Fitting a nanobody to a Mesorhizobium monooxygenase

How does a binder cover greasy side chains without stranding the charged and polar groups beside them? That is the problem posed by this site on antibiotic biosynthesis monooxygenase from Mesorhizobium, where helices and strands mix valines and a phenylalanine with histidines, acids and bases.

The target sequence is: MSKINQTVNGGSVFRVDKFVVPAGAREEILAKVRTTHELLRLQHGFVQDFLLEQFSGPGEFNLVTIVEWESQAAVDNVVPIVKDAHER

The starting nanobody is: QVKLEESGGGLVQAGRSLRLSCAASEHPLLFSRLGWFRQAPGKERESVAVIDVTDGSTSYADSVKGRFTISRDNAKKTLYLQMNSLKPEDTAVYYCAAEYKLFGGYYSWGQGTQVTVSS

The two are predicted to dock like this:
């Protein structure tokens, strides 16, 4: 079975968030992002995450977060969990 | 914990102005959208004004365009609604709302502030 041609699932779902973070807010924003991503890593369907900062250059965004999920269903299942954590 | 507290409501004569404030417990950059909604007696809650945190664009209900202005002060973690030329049909409970950027798709709500406009 492992060697037969099978249709690969239509691909991962990526959630991308973009920020223009002033220097004075950097630690507060990063702390919250890190805490949220720690929760996400525990969830069913999580694949991987990235936190990308630009320290120099003319880009409009200086922080981009990316989270890869196995499916949209995985994302949908996580939304209420993240909502509950943010409201605690 | 996200906490949103509205203030500035009250009784006002038609044609006059009020400014609503909403104090938030979290930095505004953690949100994708911030907004004001209202609910009149016997009606569904409706969007009044929304600001996109990333690009600063705003949208307004047709019934308030030209009269209401949404704004924010990030340093104070405060969202505002300037309501000019008030009409009796603006009478409602006004709610502050915030949508988290990380896993958006729903709003967190304040408890609401009553605005009553007398003719």
């Amino acid at each position: 079975m492992s060697k037969i041609n099978q249709t690969v699932n239509g691909g991962s779902v990526f959630r991308v968030d973009k920020f223009v973070v002033p220097a004075g807010a950097r630690e507060e924003i990063l702390a919250k992002v890190r805490t949220t991503h720690e929760l996400l890593r525990l969830q069913h369907g999580f694949v991987q995450d990235f936190l990308l900062e630009q320290f120099s250059g003319p880009g409009e965004f200086n922080l981009v977060t990316i989270v890869e999920w196995e499916s949209q269903a995985a994302v949908d299942n996580v939304v209420p969990i993240v909502k509950d954590a943010h409201e605690r | 914990q996200v906490k949103l507290e509205e203030s500035g409501g009250g009784l006002v004569q038609a044609g006059r102005s009020l400014r609503l404030s909403c104090a938030a417990s979290e930095h505004p950059l953690l949100f994708s959208r911030l907004g004001w909604f209202r609910q009149a007696p016997g009606k569904e809650r409706e969007s009044v004004a929304v600001i996109d945190v990333t690009d600063g664009s705003t949208s307004y209900a047709d019934s308030v365009k030209g009269r209401f202005t949404i704004s924010r002060d990030n340093a104070k973690k405060t969202l505002y609604l300037q309501m000019n030329s008030l009409k009796p049909e603006d009478t409602a409970v006004y709610y502050c709302a915030a949508e988290y950027k990380l896993f958006g798709g729903y709003y967190s709500w304040g408890q609401g502030t009553q605005v009553t406009v007398s003719s």

Numbering runs sequentially along each chain, not by an antibody scheme. Every structure and binding outcome here is computed, not measured. Each variant is built on the best design so far, the baseline.

1. We begin with H to N at binder position 27, in CDR1, and F to V at 103, in CDR3. The histidine touches target A25, E28 and I29; the phenylalanine meets a patch including target L40, W69 and V79. This variant is predicted to outperform the baseline, and both mutations carry forward. Binder N27 hydrogen-bonds to target E28, V103 touches target V79 and V82, and binder residues 101 and 102 gain backbone hydrogen bonds to target R15. The smaller valine may let the loop settle, though either mutation could be responsible.

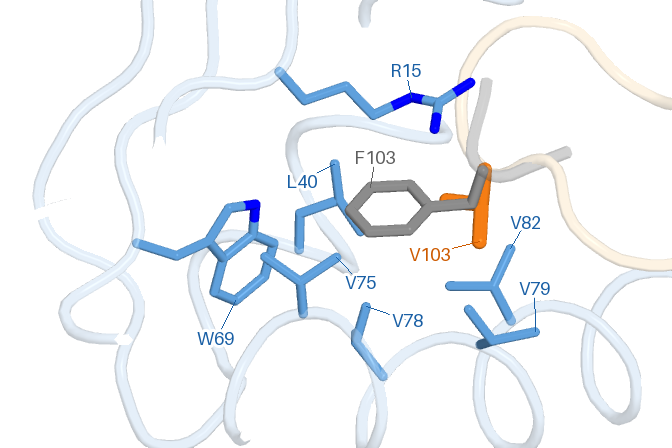
F to V at 103 near target R15, W69 and V79, with the old side chain gray, the new orange and target residues blue. In every panel, a dashed line is a polar contact in that particular model; the text follows the consensus of the predictions, so the two can differ.

2. Next come V to R at 103 and Y to V at 106. Both old residues touch target V79, and the tyrosine hydrogen-bonds to target H86. Predicted affinity drops sharply. No reliable pose emerges, but arginine plausibly suits the target's valines poorly.

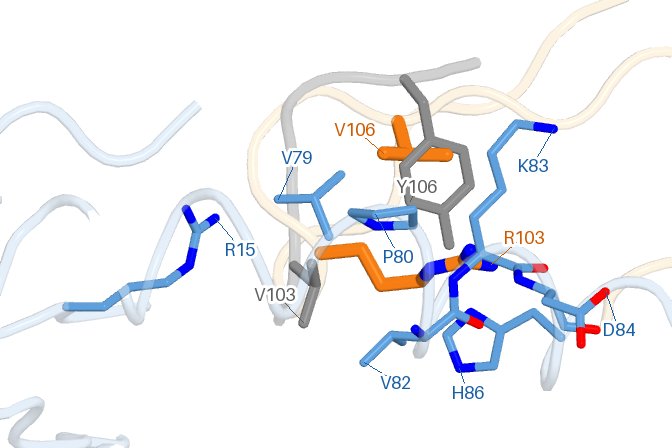
V to R at 103 and Y to V at 106, overlaid on the earlier pose near target V79, V82 and H86.

3. Now take L to W at 102 and V to E at 103. The leucine lies against target D17, F19, V33, T36 and T65, the valine against V79 and V82. The modelled variant associates less readily than the baseline. Its placement is uncertain; tryptophan's bulk or a buried charge could be the cost.

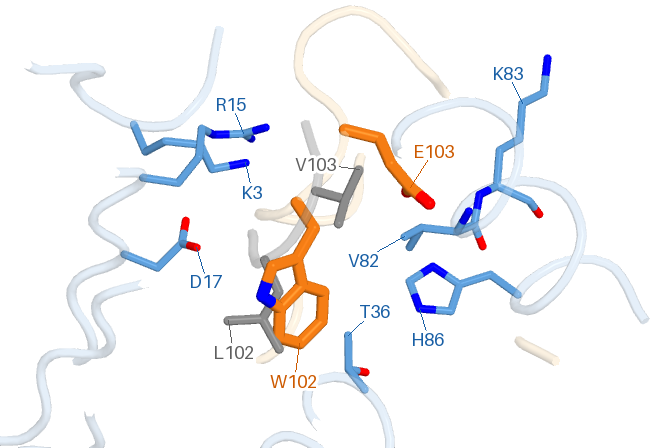
L to W at 102 and V to E at 103, with target D17, T36 and V82.

4. Here we have Y to F at 106 and S to R at 108. The tyrosine contacts target V79, K83 and H86, while the serine grazes target E87. The computed verdict is strongly detrimental. Without a dependable pose, we cannot separate losing tyrosine's hydroxyl from adding a long cation.

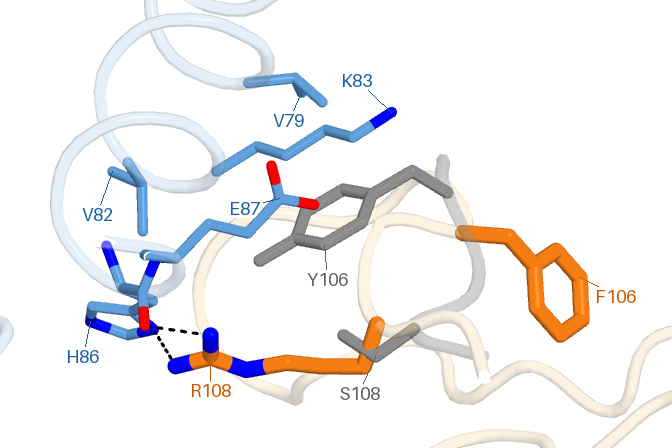
Y to F at 106 and S to R at 108, with target K83, H86 and E87.

5. This variant has L to G at 30 and G to S at 104. The leucine rests on target I29 and K32; the glycine brushes target R15 and V79. Together the changes decrease predicted affinity. The geometry is unresolved, though losing leucine's nonpolar surface is a reasonable suspect.

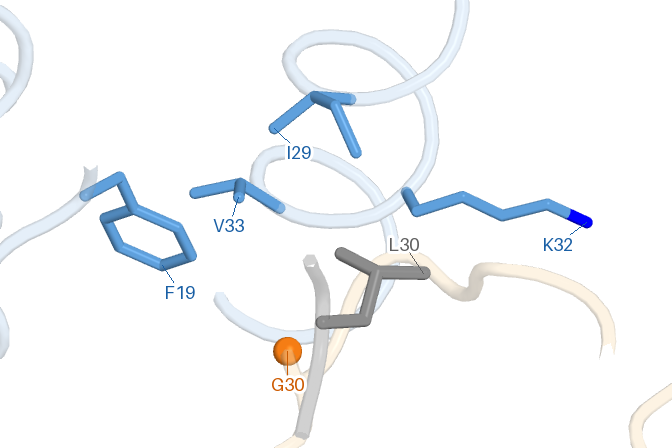
L to G at 30, overlaid on the earlier pose near target I29 and K32.

6. Consider L to Y at 102 alone, where leucine's neighbours include target F19, V33 and T36. The binder is predicted to hold the target far more firmly, and this becomes the baseline. Tyrosine reaches target L40, V67 and V82, hydrogen-bonds to H37, and makes backbone hydrogen bonds to R15 and D17. The pose shifts, bringing binder L30 and F31 onto target H86 and breaking the salt bridge from binder E26 to target K32. A ring with a polar tip apparently suits this mixed pocket.

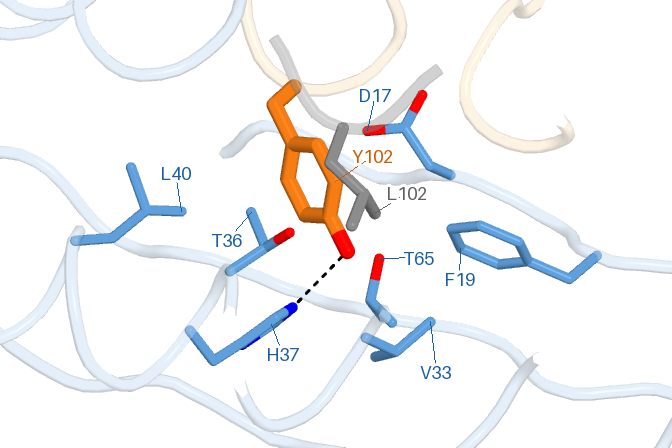
L to Y at 102, among target F19, T36, H37 and L40.

7. Next is V to F at 103, where valine now nestles among target V75, V78, V79 and V82. In prediction, this binder falls far short of the baseline. The pose shifts, and phenylalanine keeps only target V79 and V82. With Y102 beside it in the loop, the larger side chain probably lacks room.

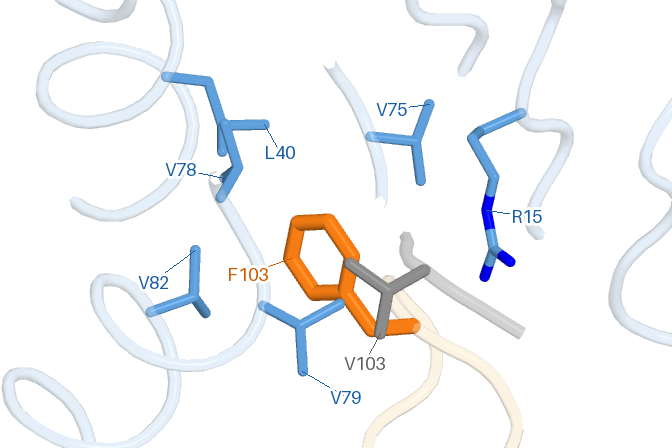
V to F at 103, beside target V75, V78, V79 and V82.

8. Now come N to H at 27 and Y to L at 102. The asparagine has no steady partner; the tyrosine bonds to target H37. Computed affinity goes steeply down. Histidine regains target A25, E28 and I29 as the pose shifts, but leucine misses target H37 and L40, the likelier cause.

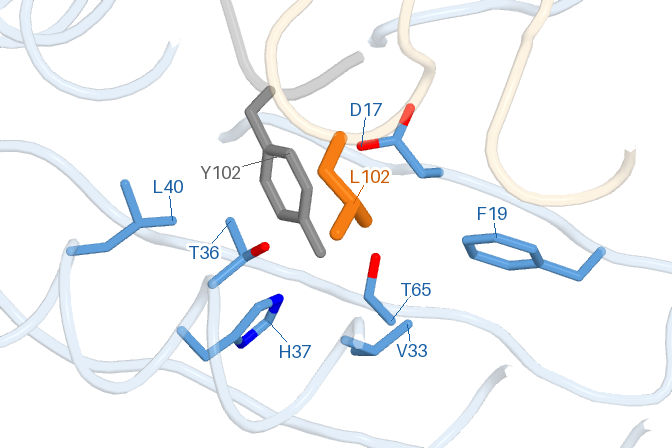
Y to L at 102, with target F19, H37 and L40.

9. We pair Y to E at 100 with Y to L at 102. The first tyrosine lies along target V82, K83 and H86; the second reaches H37 and L40. The variant is expected to associate far less readily. Glutamate hydrogen-bonds to target H86 and leucine keeps the backbone bonds, but in the shifted pose these seem a poor exchange for two rings.

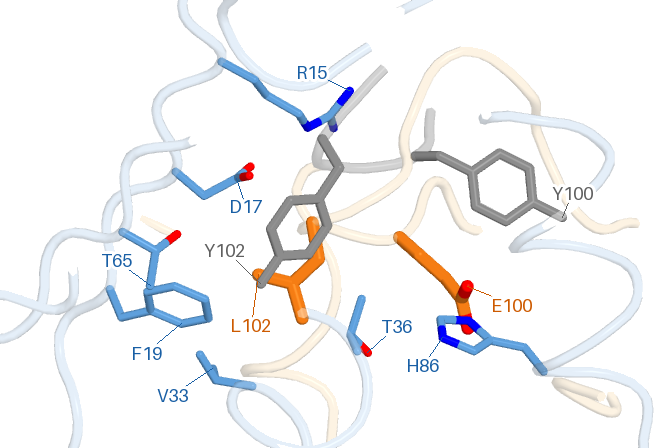
Y to E at 100 and Y to L at 102, with target D17, F19 and H86.

10. Take Y to L at 102 with G to N at 105. The tyrosine engages target H37, while the glycine has no lasting contact. The predicted effect is detrimental. The pose moves, asparagine only skims target V79, and leucine again fails to reach target H37, which probably explains the loss.

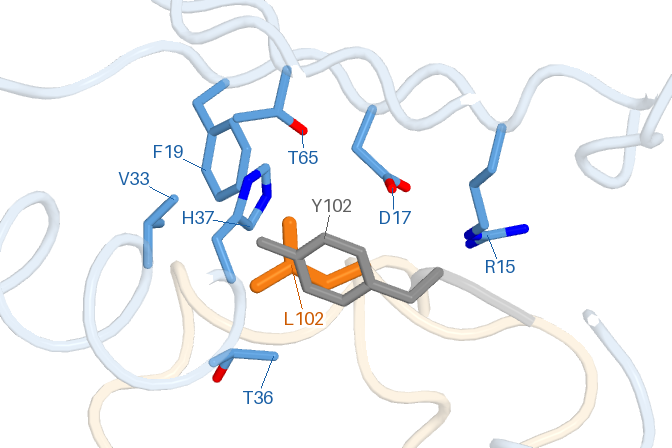
Y to L at 102, with target V33, T36 and H37.

11. Here are V to L at 103 and Y to G at 106. The valine occupies the target's valine cluster; the tyrosine touches target V79 and now hydrogen-bonds to D76. The changes greatly decrease modelled affinity. No trustworthy pose results, so crowding at 103 and lost contacts at 106 both remain possible.

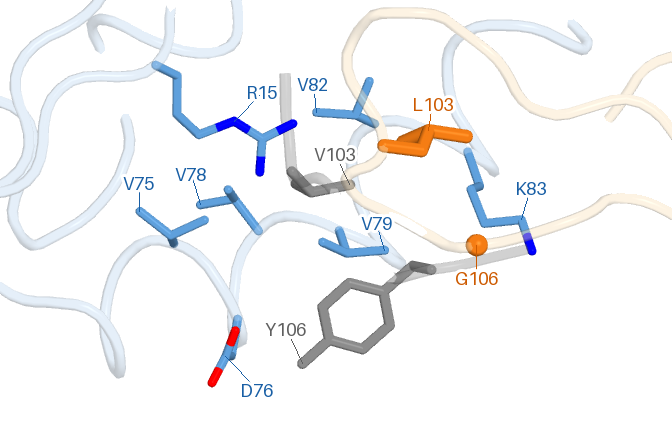
V to L at 103 and Y to G at 106, near target D76, V79 and V82.

12. Next are F to L at 31 and Y to D at 102. The phenylalanine touches target H86, and the tyrosine sits between target F19, H37 and L40. The predicted grip is far weaker. In a shifted pose, leucine finds no steady partner and aspartate retains only target T36. A short acid likely fits poorly among nonpolar groups and near target D17.

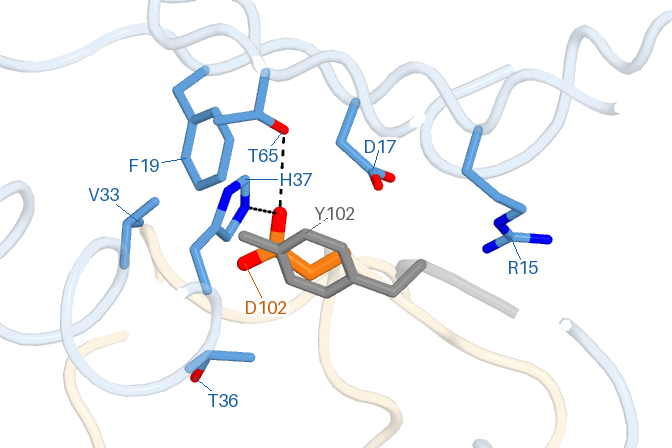
Y to D at 102, with target D17, F19 and T36.

13. Consider L to R at 30 and Y to M at 106. The leucine contacts target F19 and H86, the tyrosine D76 and V79. This binder is predicted to underperform the baseline by a wide margin. Its pose is unsettled; charge beside target F19 or the lost bond to target D76 could be responsible.

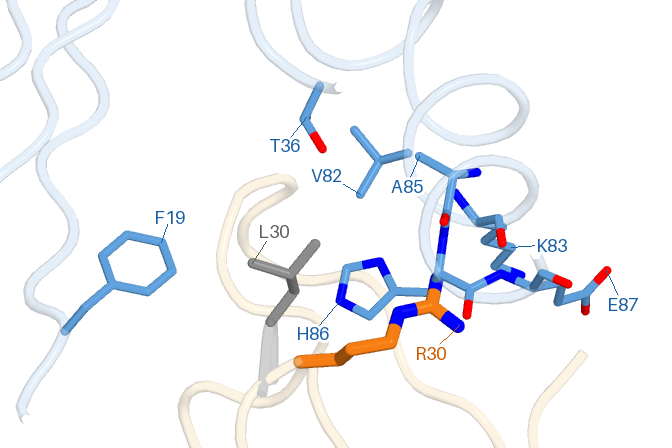
L to R at 30, overlaid on the earlier pose near target F19 and H86.

14. Now we have L to I at 30 and Y to N at 100, both replacing residues that lean on target H86. Expected affinity falls a long way. The nanobody docks differently, with isoleucine on target F50 and asparagine on target L52. Losing the ring may undermine the earlier pose, although isoleucine's branching could also matter.

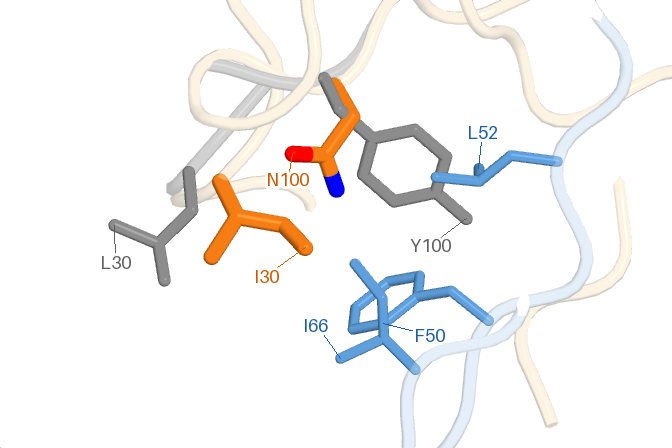
L to I at 30 and Y to N at 100 near target F50 and L52, with the old binder overlaid on the new pose.

15. This variant combines N to H at 27 with L to M at 30. The asparagine lacks a stable contact; the leucine touches target F19 and H86. It is predicted to associate more readily, and becomes the baseline. Histidine meets target I29, while methionine spans target F19, I29, K32, V33 and H86, though binder Y102 loses target F19 and V82. Methionine's flexible chain may bridge the helices, but its contribution is not isolated.

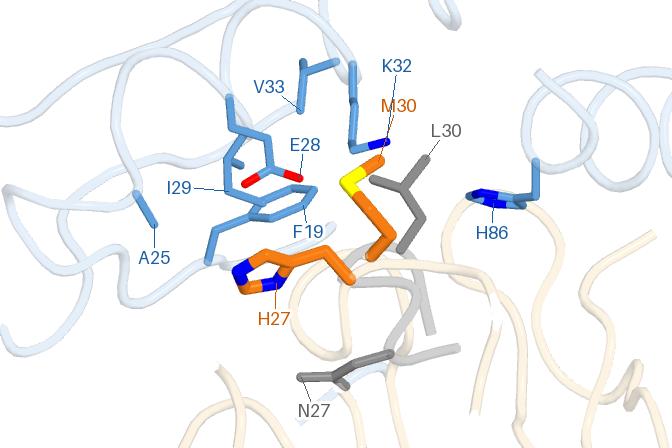
N to H at 27 and L to M at 30, with target F19, I29, K32 and H86.

16. Take R to H at 33 and G to N at 105, where neither old residue steadily touches the target. The computed effect is about neutral, and the baseline stays. Histidine touches target M1 and hydrogen-bonds to its backbone, while asparagine remains unengaged. Contact with a presumably mobile chain end may be worth little.

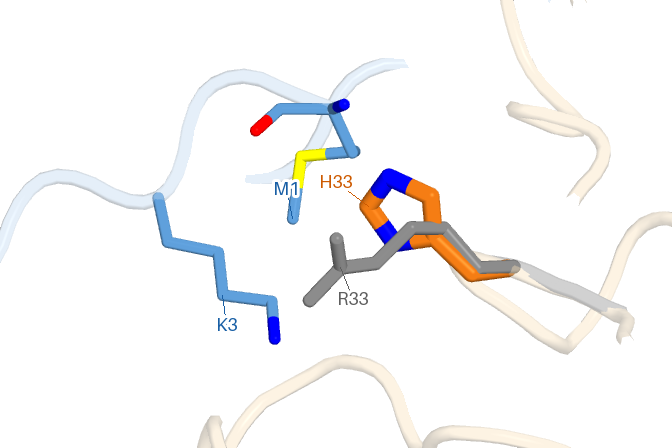
R to H at 33, near target M1 and K3.

The best design is variant 15, predicted to bind far better than the start. It carries L to M at 30, L to Y at 102 and F to V at 103, with position 27 back at histidine.

Its sequence is: QVKLEESGGGLVQAGRSLRLSCAASEHPLMFSRLGWFRQAPGKERESVAVIDVTDGSTSYADSVKGRFTISRDNAKKTLYLQMNSLKPEDTAVYYCAAEYKYVGGYYSWGQGTQVTVSS

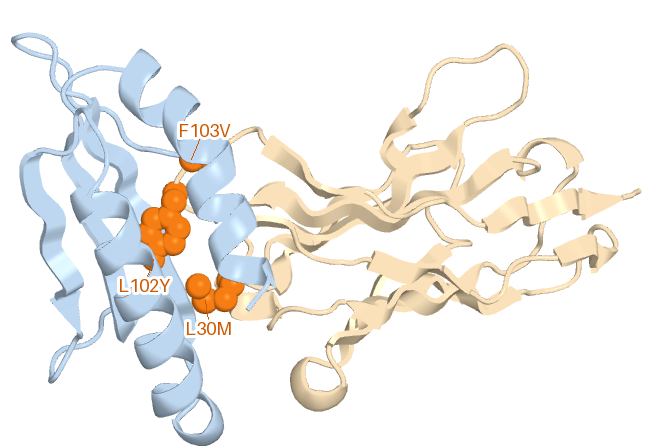
The whole final complex, target pale blue and binder pale orange, with side chains that differ from the start as orange spheres.

So what does this target want? The predictions most clearly favor tyrosine at binder position 102, bonding to target H37 while backbone bonds secure the loop to target R15 and D17. Beside it, they favor a compact valine at 103 for the target's valine cluster. Single mutations support both choices.

From paired mutations, and so less certainly, they favor tyrosine at 100 against target V82, K83 and H86, tyrosine at 106 beside target D76 and V79, and a flexible nonpolar methionine at 30, accompanied by histidine at 27. They disfavor leucine or an acid at 102, bulk or charge at 103, glycine or arginine at 30, and giving up the tyrosines at 100 and 106.